Stepwise swaps in a minibinder against a DUF1871 family protein

The target was a DUF1871 family protein, with the sequence: MSVNRGFKLFRNEIRCIINKYDPFHLTNYGAPEDEYDAEVDRVLSFLVNKKNDRPLYEQIKQVFFDSFGKDVLFCNYKKLAKELREVCKKYKY

The starting binder had the sequence: MENYSEEEYRKIGRKIAVLIHSYEIYGKYKSLEEYLKDIKEVLKEYPEIAELVIEKAKSLEDVKEVLVSILINIFALRKELKAQ

Folding the sequences together gives this model.
């Protein structure tokens, strides 16, 4: 598997998990699969850059807070971070 | 509804979602007047959308339901624009 194809598969799994958690509750209104892609890409940068001392769930929560300017309380960011970390292990990131 | 670009509809949709959540999640408004005032401020660059909400709303819940309807339409319109 080429590095480009492997990363596309990795990114797609991250995207699917973030869409499942739906931090802004947009799915019920018909949000498309790419609605969260800006946030997905910011989260990906944190997942592959391991030099930040903050817990992953705090970094993820901050991404969505920055995007909405509001505290989004109906998402379990700790559980989300755990699932994303498992995908990282699967793809050896 | 005006003929906006897909990216403009994305921005409008995020503003409408914030207004929905301000009512439903954060319980921000004590009166219809407060909600409509915030709608005018948040949507000040899109007054025709703000007026659509104001024209149709009789209560706090009505305002939220009109905003939900608009958001659903925005996602549908964005989907059509992407298919072109």
């Amino acid at each position: 598997m080429s590095v480009n194809r492997g990363f596309k598969l990795f990114r797609n799994e991250i995207r699917c998990i973030i869409n499942k958690y739906d931090p802004f509750h947009l799915t019920n209104y018909g949000a498309p699969e790419d609605e969260y892609d800006a946030e997905v890409d910011r989260v990906l940068s944190f997942l592959v850059n391991k030099k930040n001392d903050r817990p992953l769930y705090e970094q993820i929560k901050q991404v969505f807070f920055d995007s909405f300017g509001k505290d989004v309380l109906f998402c379990n960011y700790k559980k989300l971070a755990k699932e994303l970390r498992e995908v990282c292990k699967k793809y050896k990131y | 509804m005006e003929n906006y670009s897909e990216e403009e509809y994305r921005k409008i949709g995020r503003k409408i979602a914030v207004l929905i959540h301000s009512y439903e999640i954060y319980g921000k408004y004590k009166s219809l007047e407060e909600y409509l005032k915030d709608i005018k401020e948040v949507l000040k660059e899109y007054p025709e959308i703000a007026e659509l909400v104001i024209e149709k709303a009789k209560s706090l819940e009505d305002v939220k339901e009109v905003l939900v309807s608009i958001l659903i339409n925005i996602f549908a319109l964005r989907k059509e624009l992407k298919a072109q």

All structures and binding outcomes here are predictions, untested by experiment.

Step 1 made the binder swaps I72V, F75I and R78E in helix 4. I72 had rested on the target's Y29, F75 had covered L26 and Y29 through P32, and R78 had formed a salt bridge with E35. Computed against the starting design, the outcome was negative for binding. V72 kept Y29, but I75 lost L26 and P32, and E78 faced E35 with a like charge, a plausible source of repulsion.

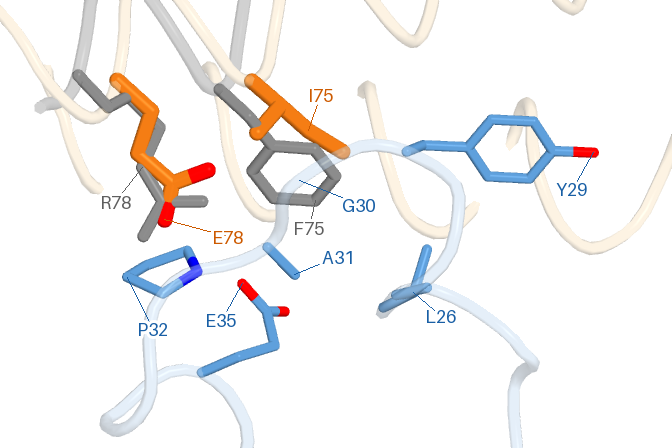
F75I and R78E beside target L26, Y29, P32 and E35, with old side chains gray, new ones orange and target residues blue. Only one of the repeated predictions is pictured each time, with dashes for its possible hydrogen bonds; the text counts only contacts that most of the models share.

Step 2 paired R78E with L71F, replacing a helix 4 leucine that lay against the target's Y29. The pair was a large predicted loss for binding. No reliable bound structure emerged, so crowding by the ring and charge repulsion remained conjectures.

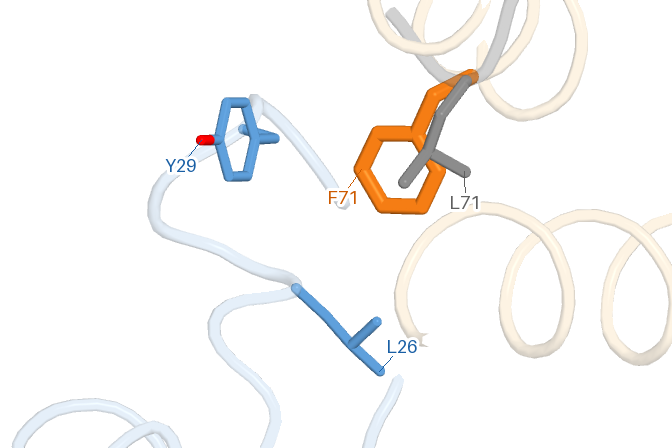
L71F with target L26 and Y29.

Step 3 made Y26P in a loop and A76K in helix 4. The binder's Y26 had only grazed target D71 and V72, and A76 had no lasting contact. Predicted affinity improved, making this the best design so far. Neither new residue steadily touched the target, and binder R14 lost its contact with F24, so the contacts did not explain the gain.

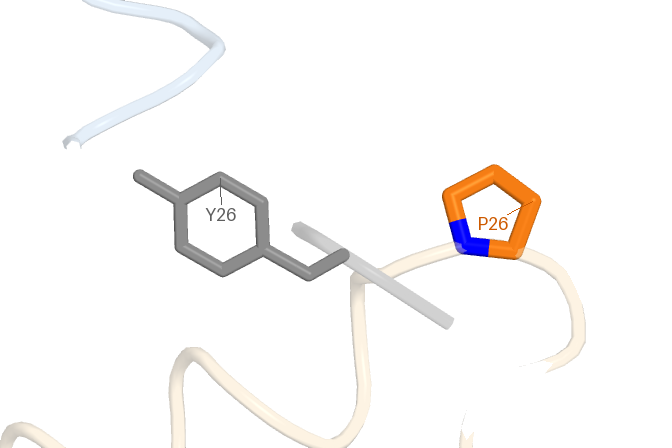
Y26P, with the old binder laid onto the new pose and no target residue near enough to draw.

Step 4 combined R10Q and R14K in helix 1 with F75Y. R10 had paired with the target's E35. R14 had bridged to E35 and E39, hydrogen-bonded to the E35 backbone and leaned on F68, while F75 had covered L26 and Y29 through A31. The variant was predicted to associate far less readily than the best design so far. Q10 bonded to the E35 backbone, K14 kept only E39 and F68, and Y75 traded L26 for P32 and E35. Lysine's failure to reproduce arginine's branched bonding may have mattered.

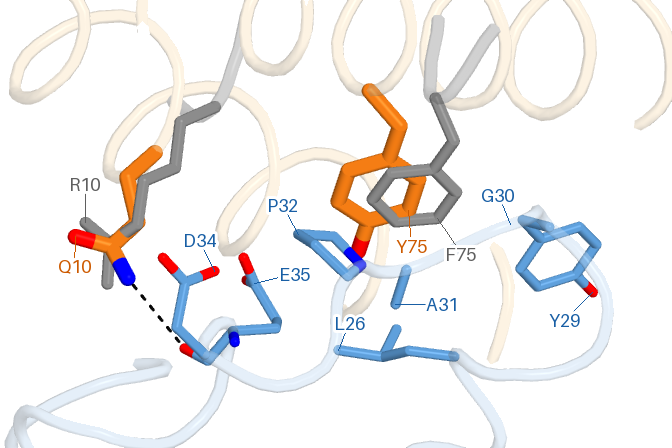
F75Y and R10Q near target L26, Y29, P32 and E35.

Step 5 made R10W, E24D and I72V. R10 had paired with the target's E35, E24 in helix 1 had brushed F74, and I72 had met Y29. The computed outcome was negative for binding. W10 and V72 only skimmed their partners and D24 had none, so weaker contact at these sites probably outweighed a new one between binder I20 and Y29.

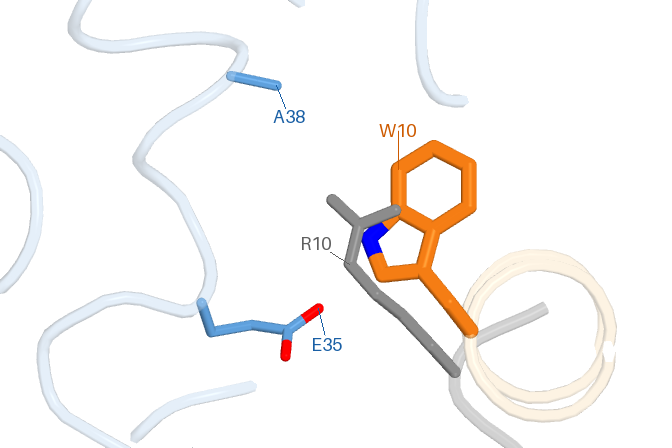
R10W with target E35 and A38.

Step 6 made R10K, H21N and F75L. R10 had paired with the target's E35, H21 in helix 1 had lain against F24 and H25, and F75 had covered L26 and Y29 through A31. The set was a predicted gain for binding and was carried forward. K10 hydrogen-bonded to the E35 backbone, and N21 to H25 and the F24 backbone. L75 gave up L26 and I72 left Y29, but binder A17, V18 and I20 now met L26, F24 and Y29, respectively. Helix 1 may have settled more closely, although no single swap could be credited.

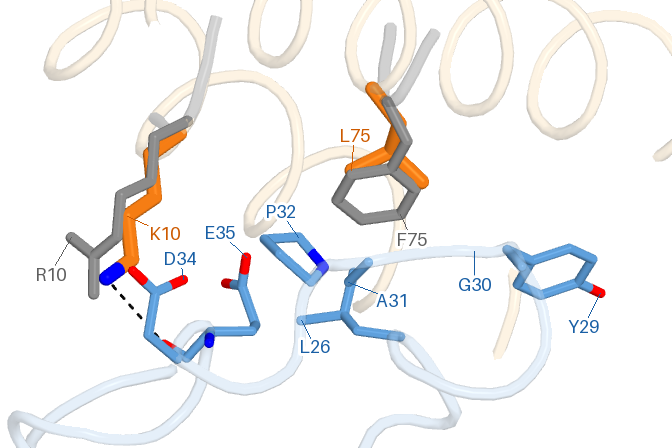
F75L and R10K near target L26, Y29, A31 and E35.

Step 7 made R14M, I20W and N21Q in helix 1. R14 had engaged the target's E35, E39 and F68, I20 had touched Y29, and N21 had bonded to F24 and H25. Predicted affinity fell far below that of the best design so far. The complex could not be modelled with confidence, leaving the cause uncertain, though methionine cannot form arginine's salt bridges.

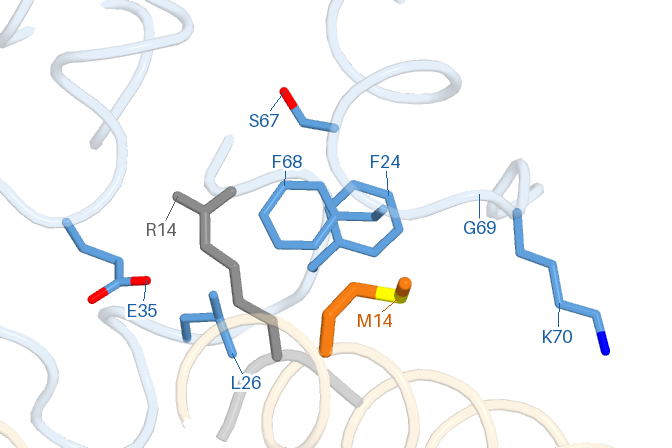
R14M amid target F24, L26, E35 and F68.

Step 8 made N21L, I25L and K82R. N21 had bonded to the target's F24 and H25, the loop residue I25 had grazed L73 and F74, and K82 in helix 4 had paired with D34. The variant was predicted to associate more readily and became the best design so far. L21 nestled against F24, H25 and F74, L25 also met F74, and R82 added P32 while keeping the salt bridge. Better burial of the target's aromatic rings was a likely contributor.

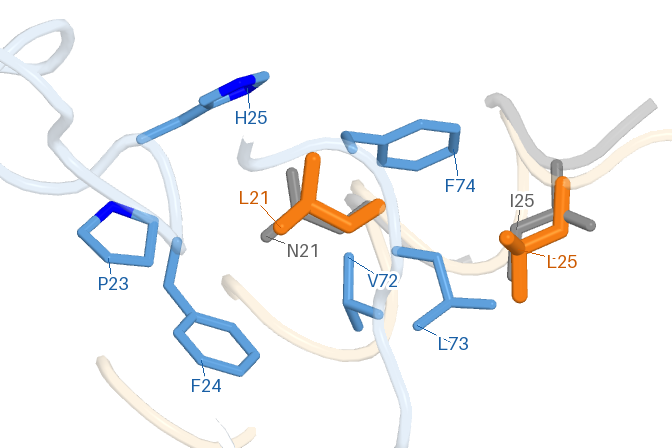
N21L and I25L beside target F24, H25 and F74.

Step 9 made K10R, L21Y and L75D. K10 had touched the target's E35 and bonded to its backbone, L21 had met F24, H25 and F74, and L75 had covered Y29 through A31. The computed outcome was strongly negative for binding. R10 lost the backbone bond, and Y21 left F24 and H25 for D71 through F74. D75 bonded to the A31 backbone but abandoned Y29, and binder L71 lost L26. A carboxylate probably suited this largely nonpolar surface poorly.

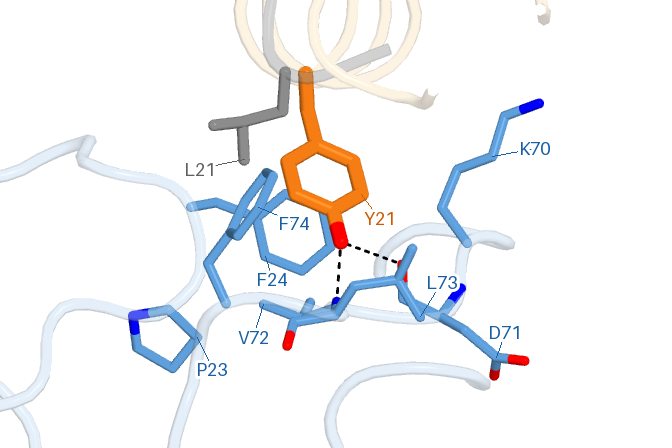
L21Y with target F24 and D71 through F74.

Step 10 made L71W and R82L. L71 had rested on the target's L26 and Y29, and R82 had engaged P32 and D34. The pair was a large predicted loss for binding. W71 added A31 and a bond to the Y29 backbone, and binder E24 gained bonds to H25 and Y29. However, L82 had no stable partner, A17 lost L26 and L75 lost Y29. The bulky ring may have displaced its neighbours, compounding the missing salt bridge.

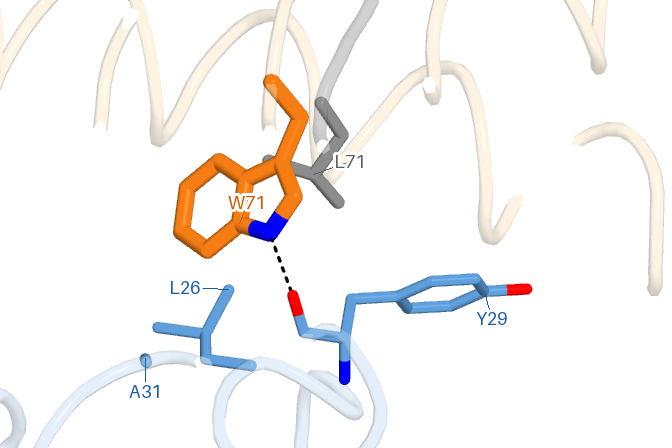
L71W against target L26, Y29 and A31.

Step 11 made I20H and L21Y. I20 had by now only brushed the target's Y29, whereas L21 had met F24, H25 and F74. Predicted affinity diminished relative to the best design so far. H20 stayed marginal, while Y21 kept the leucine's partners and added V72 and a bond to the F74 backbone. These contacts did not account for the decline.

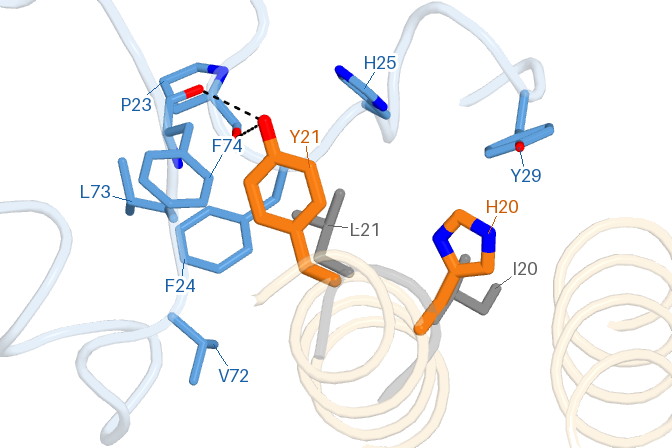
L21Y and I20H near target F24, H25, Y29 and F74.

Step 12 made R14Q, A17I and V18I in helix 1. R14 had engaged the target's E35, E39 and F68, A17 had touched L26, and V18 had met F24, F68 and K70. The variant was expected to associate far less readily. I17 added Y29 and F68 and I18 kept its partners, but Q14 retained only F68, and K10 and L75 also shed contacts. Extra nonpolar bulk apparently could not replace the salt bridges.

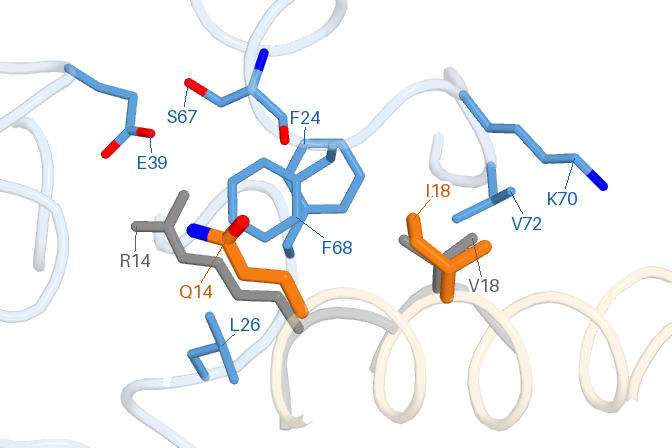
R14Q and V18I with target F24, E39, F68 and K70.

Step 13 made R14H, V18I and D38E. R14 had held the target's E35, E39 and F68, V18 had met F24, F68 and K70, and D38 in helix 2 had grazed K70. The computed outcome was negative for binding. H14 touched L26 and F68 and hydrogen-bonded to E35, while I18 and E38 both lost K70. Histidine, shorter and mostly uncharged, formed no salt bridge, which likely contributed.

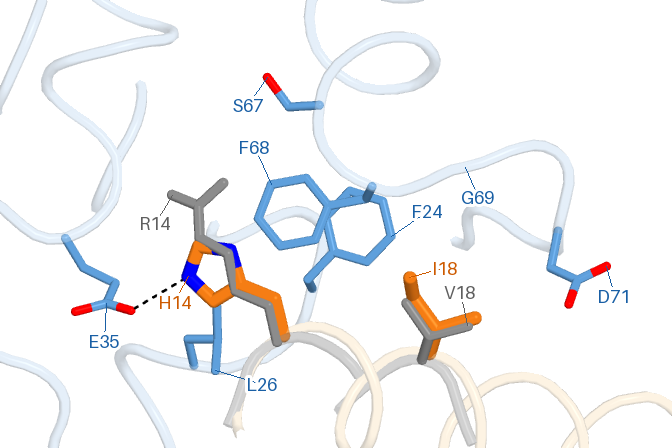
R14H and V18I with target F24, L26, E35 and F68.

Step 14 made R14Q and V18A, again altering the arginine that held the target's E35, E39 and F68 and the valine against F24, F68 and K70. The pair was a predicted loss for binding. Q14 kept only F68, A18 lost F68, and L75 lost G30. The decline was milder than in step 12, suggesting that the isoleucines there had added a cost beyond the missing charge.

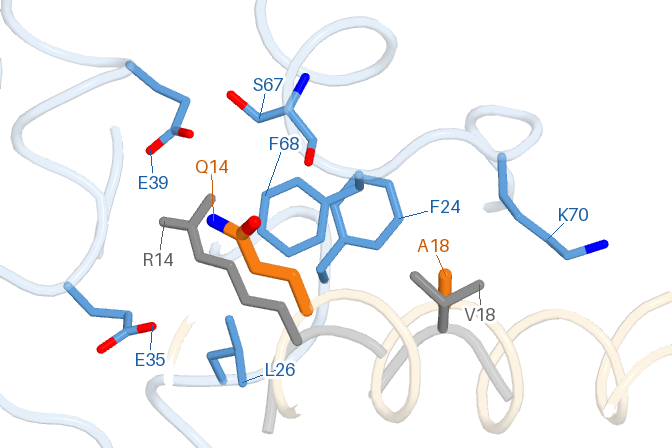
R14Q and V18A with target F24, E35, E39 and F68.

Step 15 made L21Q, E24R and L75I. L21 had met the target's F24, H25 and F74, E24 had lain against F74, and L75 had covered Y29 through A31. Predicted affinity was roughly retained, and the swaps were not adopted. Q21 traded F74 for V72, R24 kept F74 and bonded to H25, I75 preserved the leucine's contacts, and binder K79 bonded to the G30 backbone. Small gains and losses may have cancelled.

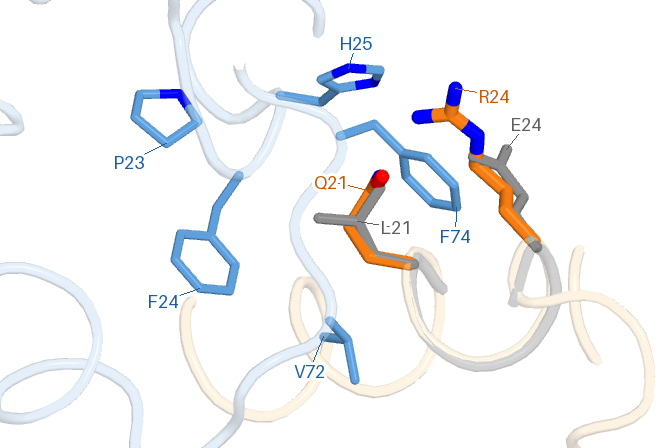
L21Q and E24R beside target F24, H25, V72 and F74.

Step 16 made D38L and L75I. D38 had skimmed the target's K70, and L75 had covered Y29 through A31. The variant was predicted to associate about as readily as the best design so far, which was kept. L38 made no lasting contact, I75 held the same surface, and K79 again bonded to G30. Isoleucine thus seemed an adequate substitute here.

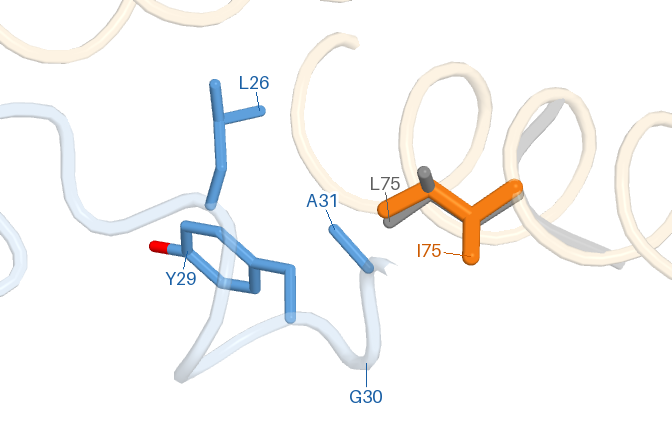
L75I with target L26, Y29, G30 and A31.

Step 17 made A17R and L21D. A17 had touched the target's L26, and L21 had met F24, H25 and F74. The computed outcome was strongly negative for binding. R17 reached F24 as well as L26, but D21 merely grazed F24 and V72, and L75 lost G30. Placing charges against this nonpolar patch probably cost hydration with little in return.

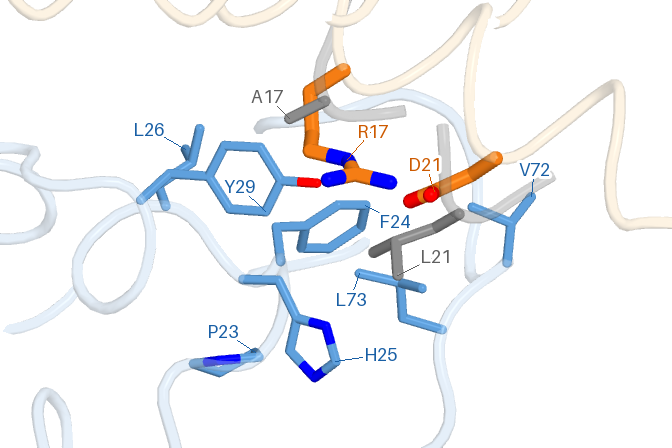
L21D and A17R near target F24, H25, L26 and V72.

The best design overall came from step 8. It carried R10K, H21L, I25L, Y26P, F75L, A76K and K82R, and was predicted to bind far better than the start, with a confidently modelled interface.

Its sequence was: MENYSEEEYKKIGRKIAVLILSYELPGKYKSLEEYLKDIKEVLKEYPEIAELVIEKAKSLEDVKEVLVSILINILKLRKELRAQ

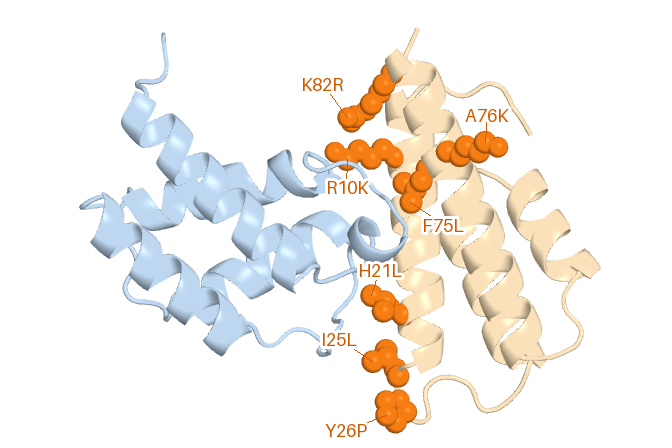
The final complex, with the target pale blue, the binder pale orange and side chains differing from the start as orange spheres.

The predictions favored positive binder residues facing the target's acidic patch: arginine at 14 for E35 and E39, arginine at 78 for E35, and arginine or lysine at 82 for D34, with lysine at 10 bonding to the E35 backbone. Every variant lacking R14, R78 or the charge at 82 lost predicted affinity, although always alongside other swaps.

Elsewhere they favored modest aliphatic side chains. In helix 1 and the following loop, A17, V18, L21 and L25 covered the target's F24, H25, L26, F68 and F74, with glutamine tolerated at 21 in one combination. In helix 4, V68, L71, I72 and leucine or isoleucine at 75 surrounded Y29. The changes to avoid, judging from the combinations modelled, were aromatic rings at 71, tyrosine at 21, larger residues at 17, and acids at 21, 75 or 78.